# Designing a minibinder against a Sel1 repeat protein

The binding surface of this Sel1 repeat family protein, from a Gemmatimonadota bacterium, poses a mixed chemical problem. Its helices display many arginines, interspersed with serines, asparagines and small hydrophobic patches, so a partner has to accommodate charged, polar and nonpolar groups close together.

Target sequence: MKKILLLAFGLGVAIWLNYQKSVDRALQKACDVGTMEACLDLGNRYRDRYRDGEGIPQDFARVVSLYEQACKGGEMLACNNLGVRYHRGEGVVRDMDRAVSLYQQACDGGAMPGCINLANRYVSGGTRNLARAAEFHEQVCNGGVMRGCTSLGSMYRVGGGVSQDFSRAADLYEQACDGGDMRGCTNLGNMYQAGEGITRDLSRASSLYERACDSGWEPACIR

The starting binder, 94 residues long: EDESEEYELPIRNLKHQSRYLIRKAEEDDDDDDDNDWLGDDFFVMLLEMLAMIRVLKNSGDEEAAEAIARYYRPLLKHYRRMNRDDGDDDEDDE

A model of the two together, with the target as the first chain:
Amino acid sequence: MKKILLLAFGLGVAIWLNYQKSVDRALQKACDVGTMEACLDLGNRYRDRYRDGEGIPQDFARVVSLYEQACKGGEMLACNNLGVRYHRGEGVVRDMDRAVSLYQQACDGGAMPGCINLANRYVSGGTRNLARAAEFHEQVCNGGVMRGCTSLGSMYRVGGGVSQDFSRAADLYEQACDGGDMRGCTNLGNMYQAGEGITRDLSRASSLYERACDSGWEPACIR
Amino acid sequence: EDESEEYELPIRNLKHQSRYLIRKAEEDDDDDDDNDWLGDDFFVMLLEMLAMIRVLKNSGDEEAAEAIARYYRPLLKHYRRMNRDDGDDDEDDE
Repeated sequence: MKKILLLAFGLGVAIWLNYQKSVDRALQKACDVGTMEACLDLGNRYRDRYRDGEGIPQDFARVVSLYEQACKGGEMLACNNLGVRYHRGEGVVRDMDRAVSLYQQACDGGAMPGCINLANRYVSGGTRNLARAAEFHEQVCNGGVMRGCTSLGSMYRVGGGVSQDFSRAADLYEQACDGGDMRGCTNLGNMYQAGEGITRDLSRASSLYERACDSGWEPACIR
Repeated sequence: EDESEEYELPIRNLKHQSRYLIRKAEEDDDDDDDNDWLGDDFFVMLLEMLAMIRVLKNSGDEEAAEAIARYYRPLLKHYRRMNRDDGDDDEDDE
């Protein structure tokens, strides 16, 4: 009985490993014939194996090569992911100018992660750079990614890169909260709690904190 | 009621969020994805702390403002590490 179970477990592992290799081969074949989504997917698989400690040294060069191919072929997420490799020096020599160029390409092509990475580059360096960060967060927000709305709302609340506007901040946090960003809910709750640019409403603040807590945003679970 | 009472719960919220985000950044299985969503969460938190520090200083509550600043500095260090850019060194003096 125990010997049969151990053999069945070993066979199951072997079948699973062979399946993974067959997926890699299929993606590589599709990538080779110009399916750029396959190049991106295969690159992501090698990246994830490396992060999980399952990679081999050649995987770094493969990740970069696959992302370069996919980016050249118009996969804007691959341009973003390649930019991160240059940003971190993973599989290539670190090159921040190249990374920023790739993030810009990704953002211009509608890949919102590129816009977020760009915004983070412009957070430092003063008010003019913060104005660029606000522009990118607005683009992310208008593209339907609620994190951009929350970030832009906080910039309006502080007056970072934009003129301070509590009413605009509250509207953006509400948009983010309604769209499922629980940090937007908590931030809007804080504004209602303090009465900043909106009429103080402790009942509304409590409801927003409870909503965020119930959705799994643990920091909002304050009793 | 003093001017800091209306900020008591928001201050507590910010302290809890800062501890949570630092824990997430230090976990072995944290999402180091290429979307930098965790880095953006730090950005939001840093902005909220700056807003709170400004309000508390303007109301004369320097002790509360300094308490928030002690949470702000470690968060900023984590944020810069996640977004490492040697050309941005000028901006870590906040």

All structures and binding outcomes here are computed predictions, and none has been measured experimentally.

In the starting model, binder helix 1 lies against the target's C-terminal end, helix 2 runs across the middle of the site, and helix 3 and an acidic tail reach toward target Arg94 and Arg121. Changes always refer to the binder. Each candidate is compared with the parent sequence, meaning the best design so far.

1. Asn35Phe/Arg54Gln/Tyr79Thr gives weaker predicted binding. The new phenylalanine rests on target Pro113, as the asparagine does. Glutamine, however, gives up the arginine's packing and backbone hydrogen bond at target Val158, and threonine loses the tyrosine's hold on target Asn120 and Val123. These losses probably outweigh the contacts gained elsewhere along helix 2.

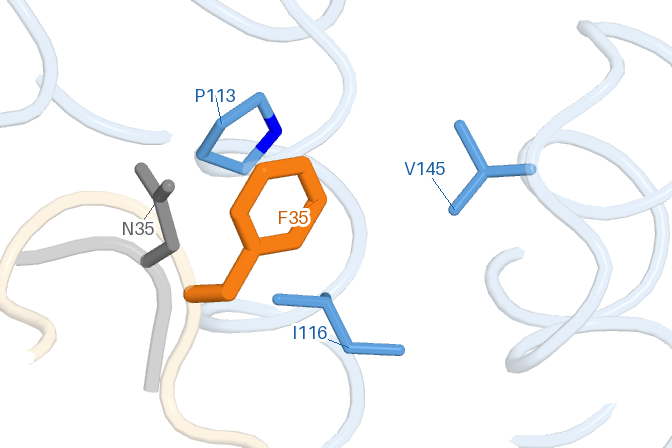
Asn35Phe beside target Pro113, Ile116 and Val145, with the old side chain gray, the new one orange and target residues blue. Only one of the repeated predictions is pictured each time, with dashes for its possible hydrogen bonds; the discussion ignores those that don't recur across predictions.

2. For Asp41Glu/Val44Pro, the predicted effect is negative. In the parent sequence, Asp41 bridges target Arg147 and Arg183, whereas glutamate pairs only with Arg183. Proline largely forfeits the valine's fit against target Thr150 and Ser151. Having no amide hydrogen, it may also disturb the middle of helix 2.

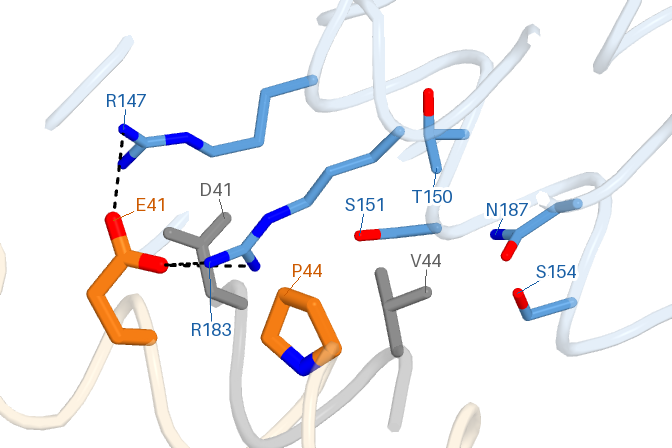
Val44Pro and Asp41Glu with target Arg147, Thr150, Ser151 and Arg183.

3. Leu9Phe/Glu48Trp/Asp88Pro brings a large predicted loss, and the binder can no longer be placed reliably. Binder Glu48 ordinarily forms a salt bridge with target Arg157 and a hydrogen bond with Tyr173, a polar setting that seems ill suited to a bulky indole. Phenylalanine could also crowd the leucine's place by target Tyr209 and Ile222. Binder Asp88 has no stable contact to lose.

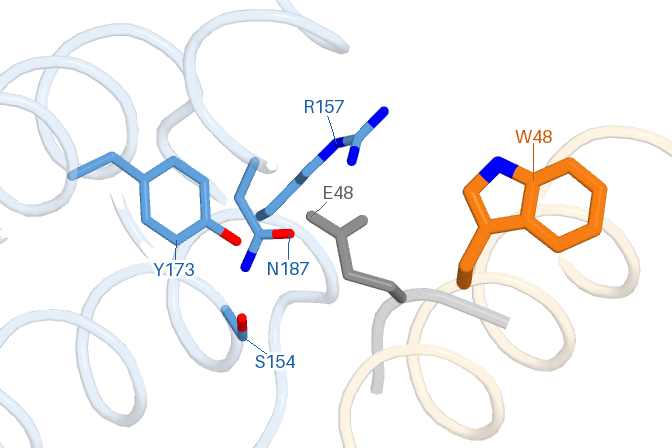
Glu48Trp laid onto the parent pose, near target Ser154, Arg157, Tyr173 and Asn187.

4. With Asp34Glu/Glu48Ile/Asn83Asp, predicted binding is much weaker. No dependable arrangement emerges, so only the old contacts offer clues. Isoleucine cannot pair with target Arg157, and lengthening binder Asp34 may upset its salt bridges to target Arg47 and Arg85. Binder Asn83 meets target Arg121 through a backbone hydrogen bond, making its replacement harder to judge.

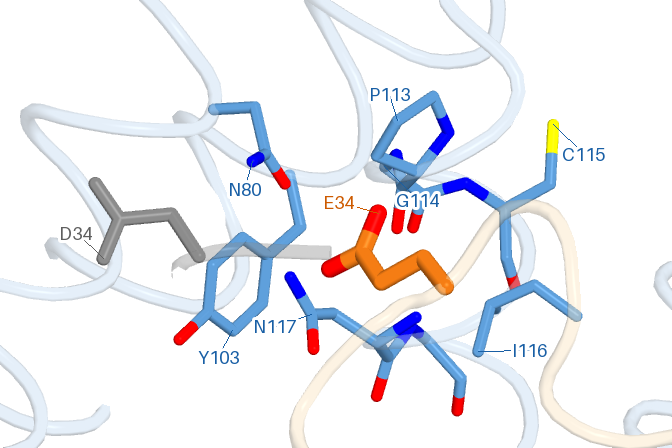
Asp34Glu laid onto the parent pose, near target Asn80, Pro113 and Asn117.

5. Tyr20Trp/Arg54Gln/Tyr79Leu produces a predicted loss. On helix 1, tryptophan keeps the contacts with target Trp217, Glu218 and Pro219 and adds a hydrogen bond to Glu218. But binder positions 54 and 79 again lose their hydrogen bonds to target Val158 and Asn120. The parallel with candidate 1 suggests that at least one of those original side chains is useful.

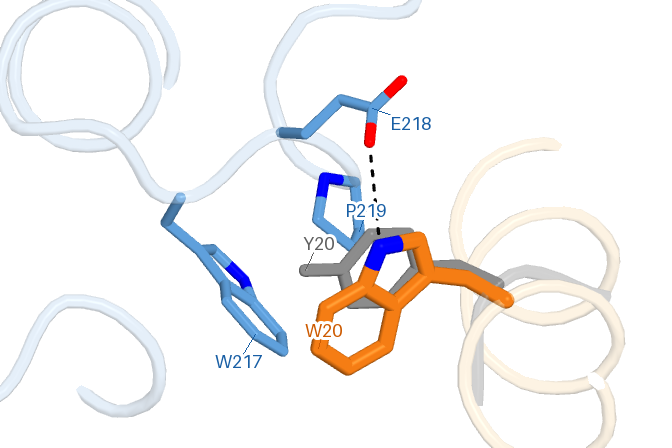
Tyr20Trp with target Trp217, Glu218 and Pro219.

6. Phe43Ile/Asp86Trp weakens predicted binding. Isoleucine stays against target Val123 and meets Asn120, but does not reach Ser151 and Met155 as the ring does. In the tail, tryptophan trades a salt bridge to target Arg94 for packing against His87, Met96 and Arg121, while binder Asp85 loses its bridge to target Arg121. The added surface apparently fails to compensate.

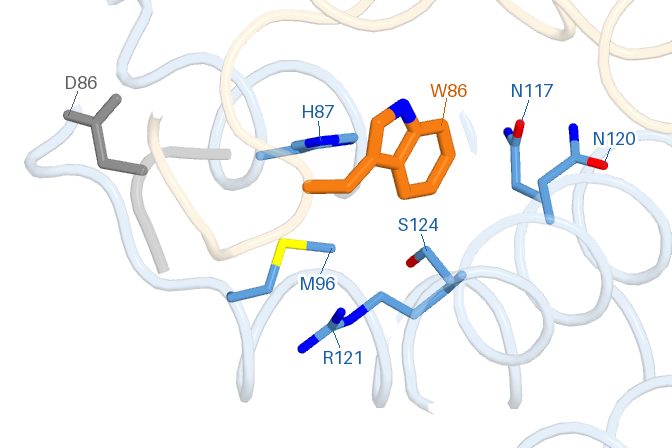
Asp86Trp near target His87, Met96 and Arg121, with the old binder laid onto the new pose.

7. The predicted effect of Tyr7Trp/Gly39His/Leu47Arg is strongly negative, leaving the binder's position uncertain. Binder Leu47 normally nestles against target Ser154, Met155 and Val158, and arginine would bring charge into that largely nonpolar patch. Histidine may crowd target Asn120, while tryptophan alters the side chain that hydrogen-bonds to target Glu196. Any of these could contribute.

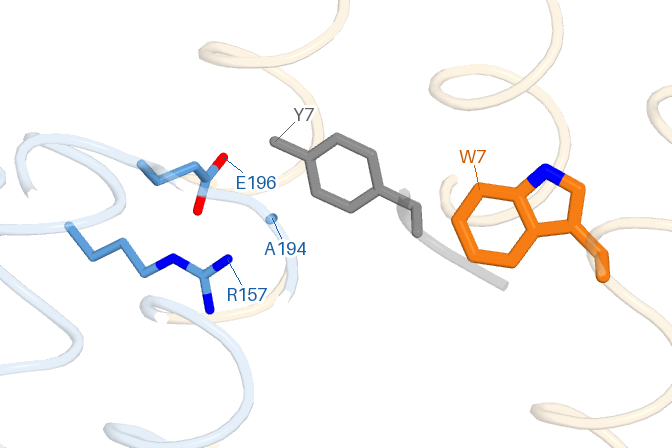
Tyr7Trp laid onto the parent pose, near target Arg157, Ala194 and Glu196.

8. Asp32Ser/Leu47Ile/Asp85Ser comes out as a predicted loss. The serines surrender salt bridges to target Arg88 and Arg121 and only graze the surface. Isoleucine, branched closer to the backbone than leucine, retains target Ser154 and Val158 but misses Met155. Both charge pairing and shape seem to suffer.

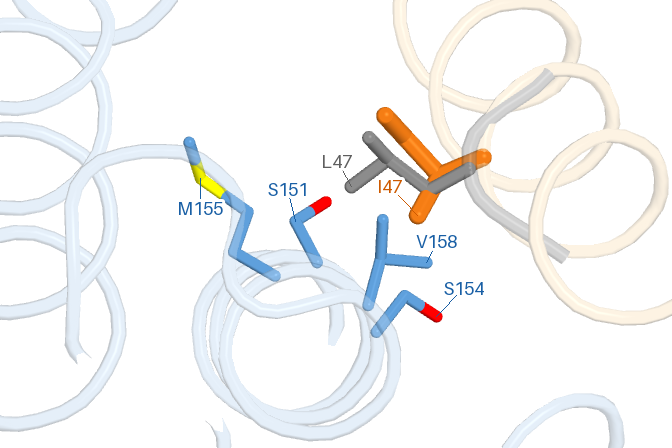
Leu47Ile with target Ser151, Ser154, Met155 and Val158.

9. For Asn13Gln/Phe43Gln/Asn83Ser, predicted binding is weaker. New hydrogen bonds do form: binder Gln13 reaches the backbone of target Ile222, and binder Gln43 engages target Asn120 and His137. The backbone bond at position 83 moves from target Arg121 to His87. Yet contact with target Met155 at position 43 disappears, as does the bond from binder Asp40 to target Ser151. Polar groups must shed water to pair, which may make them a poor exchange for aromatic packing.

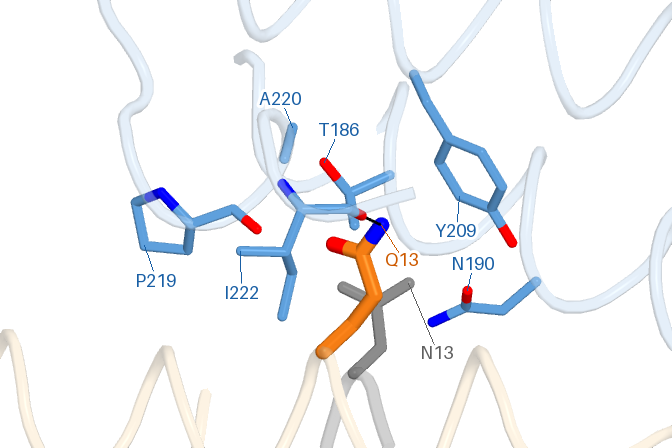
Asn13Gln with target Thr186, Asn190, Pro219 and Ile222.

10. Asp36Ser/Asp40Ala yields a predicted gain and becomes the parent sequence. The old aspartates hydrogen-bond to target Asn120 and Ser151, with binder Asp40 also lying against target Ile116, and neither forms a salt bridge. Now serine bonds to target Asn117, both positions make backbone hydrogen bonds with Asn120, and binder Phe43 reaches target Leu130. Removing partly buried, unpaired charges plausibly helps helix 2 settle, though the two changes cannot be credited separately.

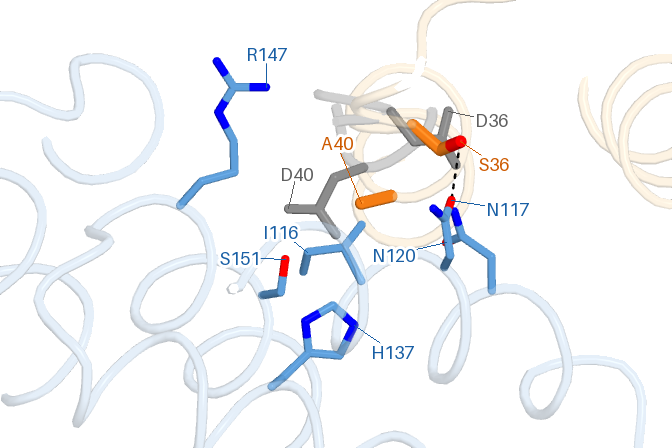
Asp40Ala and Asp36Ser with target Ile116, Asn117, Asn120 and Ser151.

11. Val44His/Glu48Asn/Arg54Phe makes predicted binding far weaker, with no trustworthy model of the complex. Asparagine removes the charge that pairs with target Arg157, and histidine may be too large for the valine's place against target Ser151. Binder Arg54 has no persistent contact in this parent sequence, so the other two changes are likelier causes.

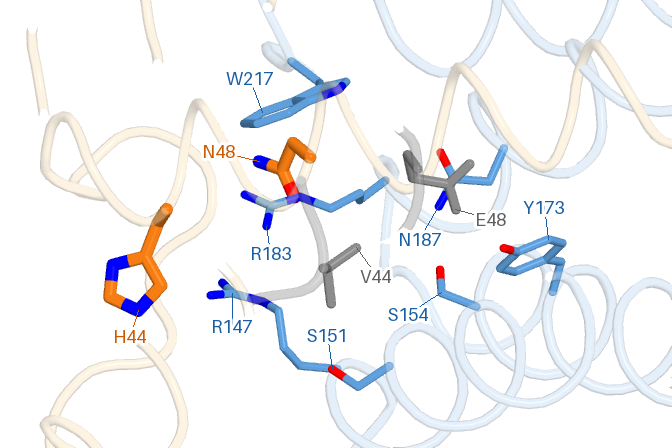
Glu48Asn and Val44His laid onto the parent pose, near target Ser151, Ser154, Tyr173 and Asn187.

12. His16Ala/Val44Thr leaves predicted binding essentially unchanged and is not carried forward. Alanine keeps contact with target Pro219 but lets go of Ile222. Threonine, nearly the same shape as valine, replaces packing against target Ser151 with a hydrogen bond. Position 44 therefore appears to tolerate some polarity in a compact side chain.

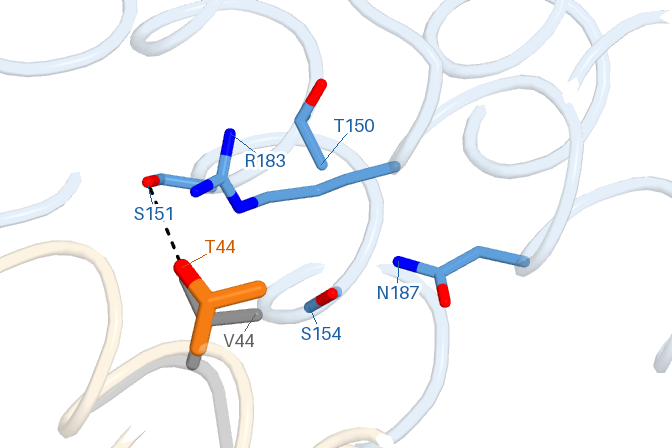
Val44Thr with target Thr150, Ser151 and Arg183.

13. Leu9Ala/Glu48Asp/Arg54Ile has a negative predicted effect. Alanine still meets target Gln193 but loses Arg223. Aspartate preserves hydrogen bonds to target Ser154 and Asn187 while dropping those links that glutamate makes to Tyr173 and Arg157. Position 54 is disengaged before and after. Reduced packing on helix 1 and the missing salt bridge are both plausible causes.

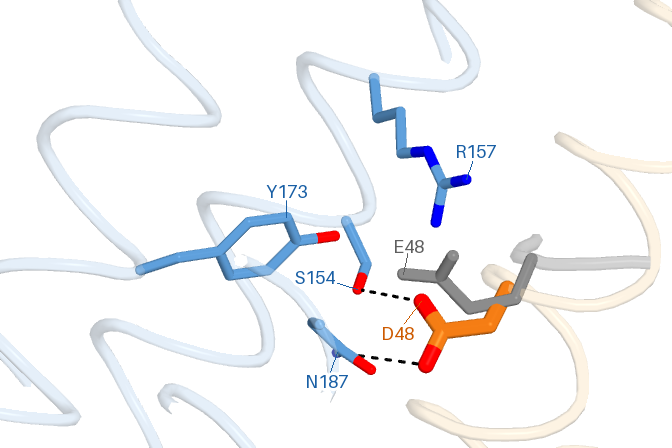
Glu48Asp with target Ser154, Arg157, Tyr173 and Asn187.

14. With Tyr20Met/Gly39Ala/Glu48Asp, predicted binding is stronger, and this becomes the parent sequence. Here binder Asp48 keeps the salt bridge to target Arg157 along with bonds to Ser154 and Asn187, so the shorter acid can serve. Methionine retains target Pro219 but loses Trp217, and helix 1 gains contacts with target Arg200, Pro219 and Ile222. Alanine, like glycine, only brushes target Asn120, but may stabilize helix 2. The contacts alone do not reveal which change brings the gain.

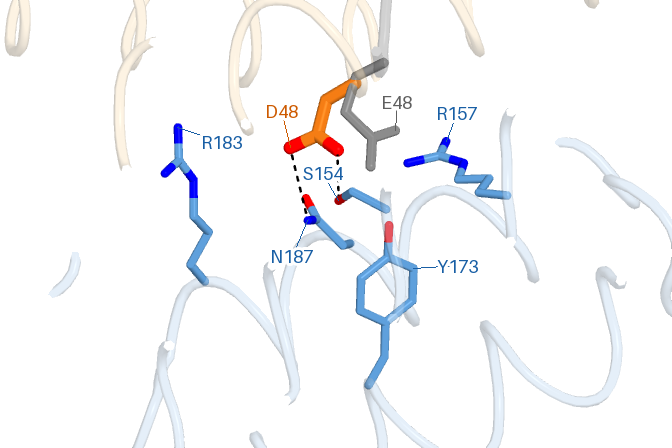
Glu48Asp with target Ser154, Arg157, Arg183 and Asn187.

15. Asp41Ser/Asp85Arg causes a large predicted loss, and the binder finds no convincing placement. In the parent sequence, Asp41 pairs with target Arg147 and Arg183, and binder Asp85 with target Arg94 and Arg121. Neutralizing the first acid and reversing the charge of the second probably removes both anchors and adds repulsion.

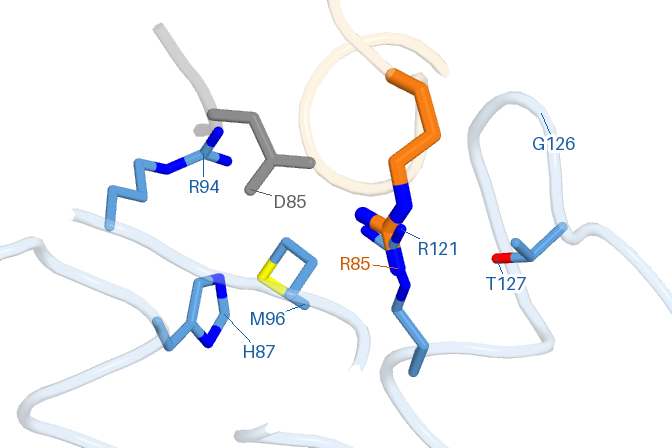
Asp85Arg laid onto the parent pose, near target His87, Arg94, Met96 and Arg121.

16. His16Ala/Asp33Gln/Trp37Asn lowers predicted binding. Binder Trp37 spreads across target Met112, Ile116, Val145 and Arg147, of which asparagine retains only Arg147. Glutamine exchanges a salt bridge to target Arg47 for contact with Pro113, and alanine loses target Glu218. Since His16Ala also occurs in the neutral candidate 12, suspicion falls mainly on the lost indole and acid.

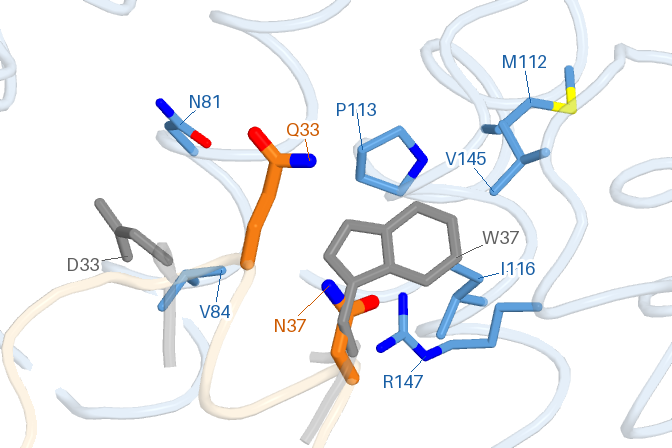
Trp37Asn and Asp33Gln with target Met112, Pro113, Ile116, Val145 and Arg147.

17. For Val44Glu/Asp85Asn, the predicted effect is strongly negative. Glutamate leaves the valine's seat on target Ser151 and Arg183 for Thr150 and a hydrogen bond to Asn187. The binder shifts, and helix 1 sheds contacts with target Glu218, Pro219 and Ile222. Asparagine, meanwhile, cannot maintain the salt bridges to target Arg94 and Arg121. A nearby arginine is apparently no guarantee that a new acid will find a partner.

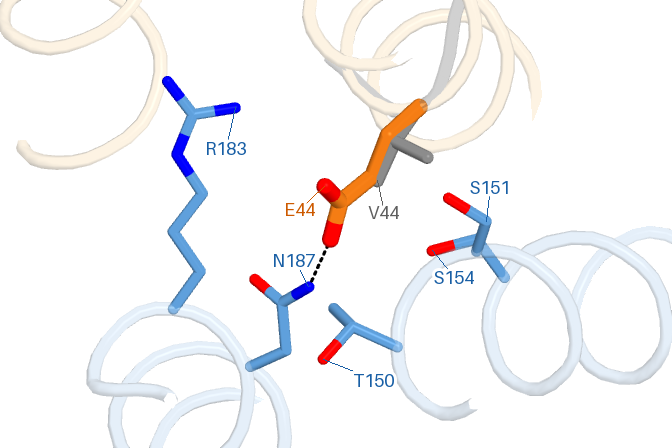
Val44Glu with target Thr150, Ser151, Arg183 and Asn187.

The best design overall is candidate 14, which carries Tyr20Met/Asp36Ser/Gly39Ala/Asp40Ala/Glu48Asp relative to the start. Its predicted binding is far stronger than the starting binder's, and its interface is modelled with confidence.

Final sequence: EDESEEYELPIRNLKHQSRMLIRKAEEDDDDDDDNSWLAADFFVMLLDMLAMIRVLKNSGDEEAAEAIARYYRPLLKHYRRMNRDDGDDDEDDE

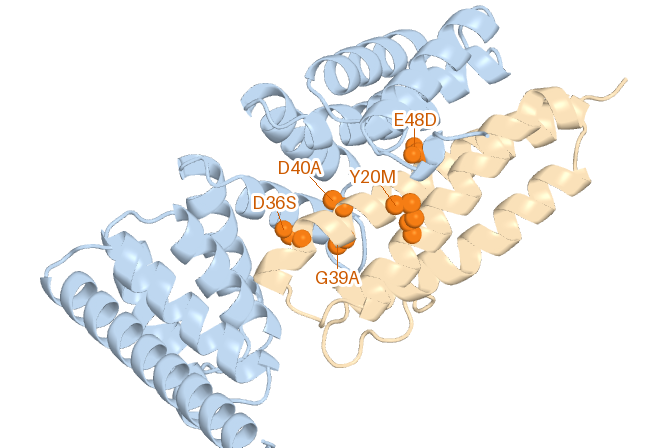
The final complex, with the target pale blue, the binder pale orange and side chains that differ from the start as orange spheres.

The predictions favor a binder whose helix 2 matches acids to arginines and nonpolar side chains to the patches between them, although grouped changes make each assignment an inference. The main acids are binder Asp41, facing target Arg147 and Arg183; aspartate or glutamate at position 48, facing target Arg157; and the tail's Asp85, facing target Arg94 and Arg121. Binder Asp32 and Asp33 add salt bridges at the edge.

For packing, the models prefer binder Trp37 over target Ile116 and Val145, binder Phe43 against target Val123 and Met155, and binder Leu47 against target Met155 and Val158, with support from binder Arg54, Tyr79 and helix 1. Small neutral residues suit binder positions 36, 39 and 40, and valine or threonine suits position 44. The changes to avoid are neutralizing or reversing the paired acids, shrinking the hydrophobic anchors or making them polar, and putting proline, bulk or charge at position 44.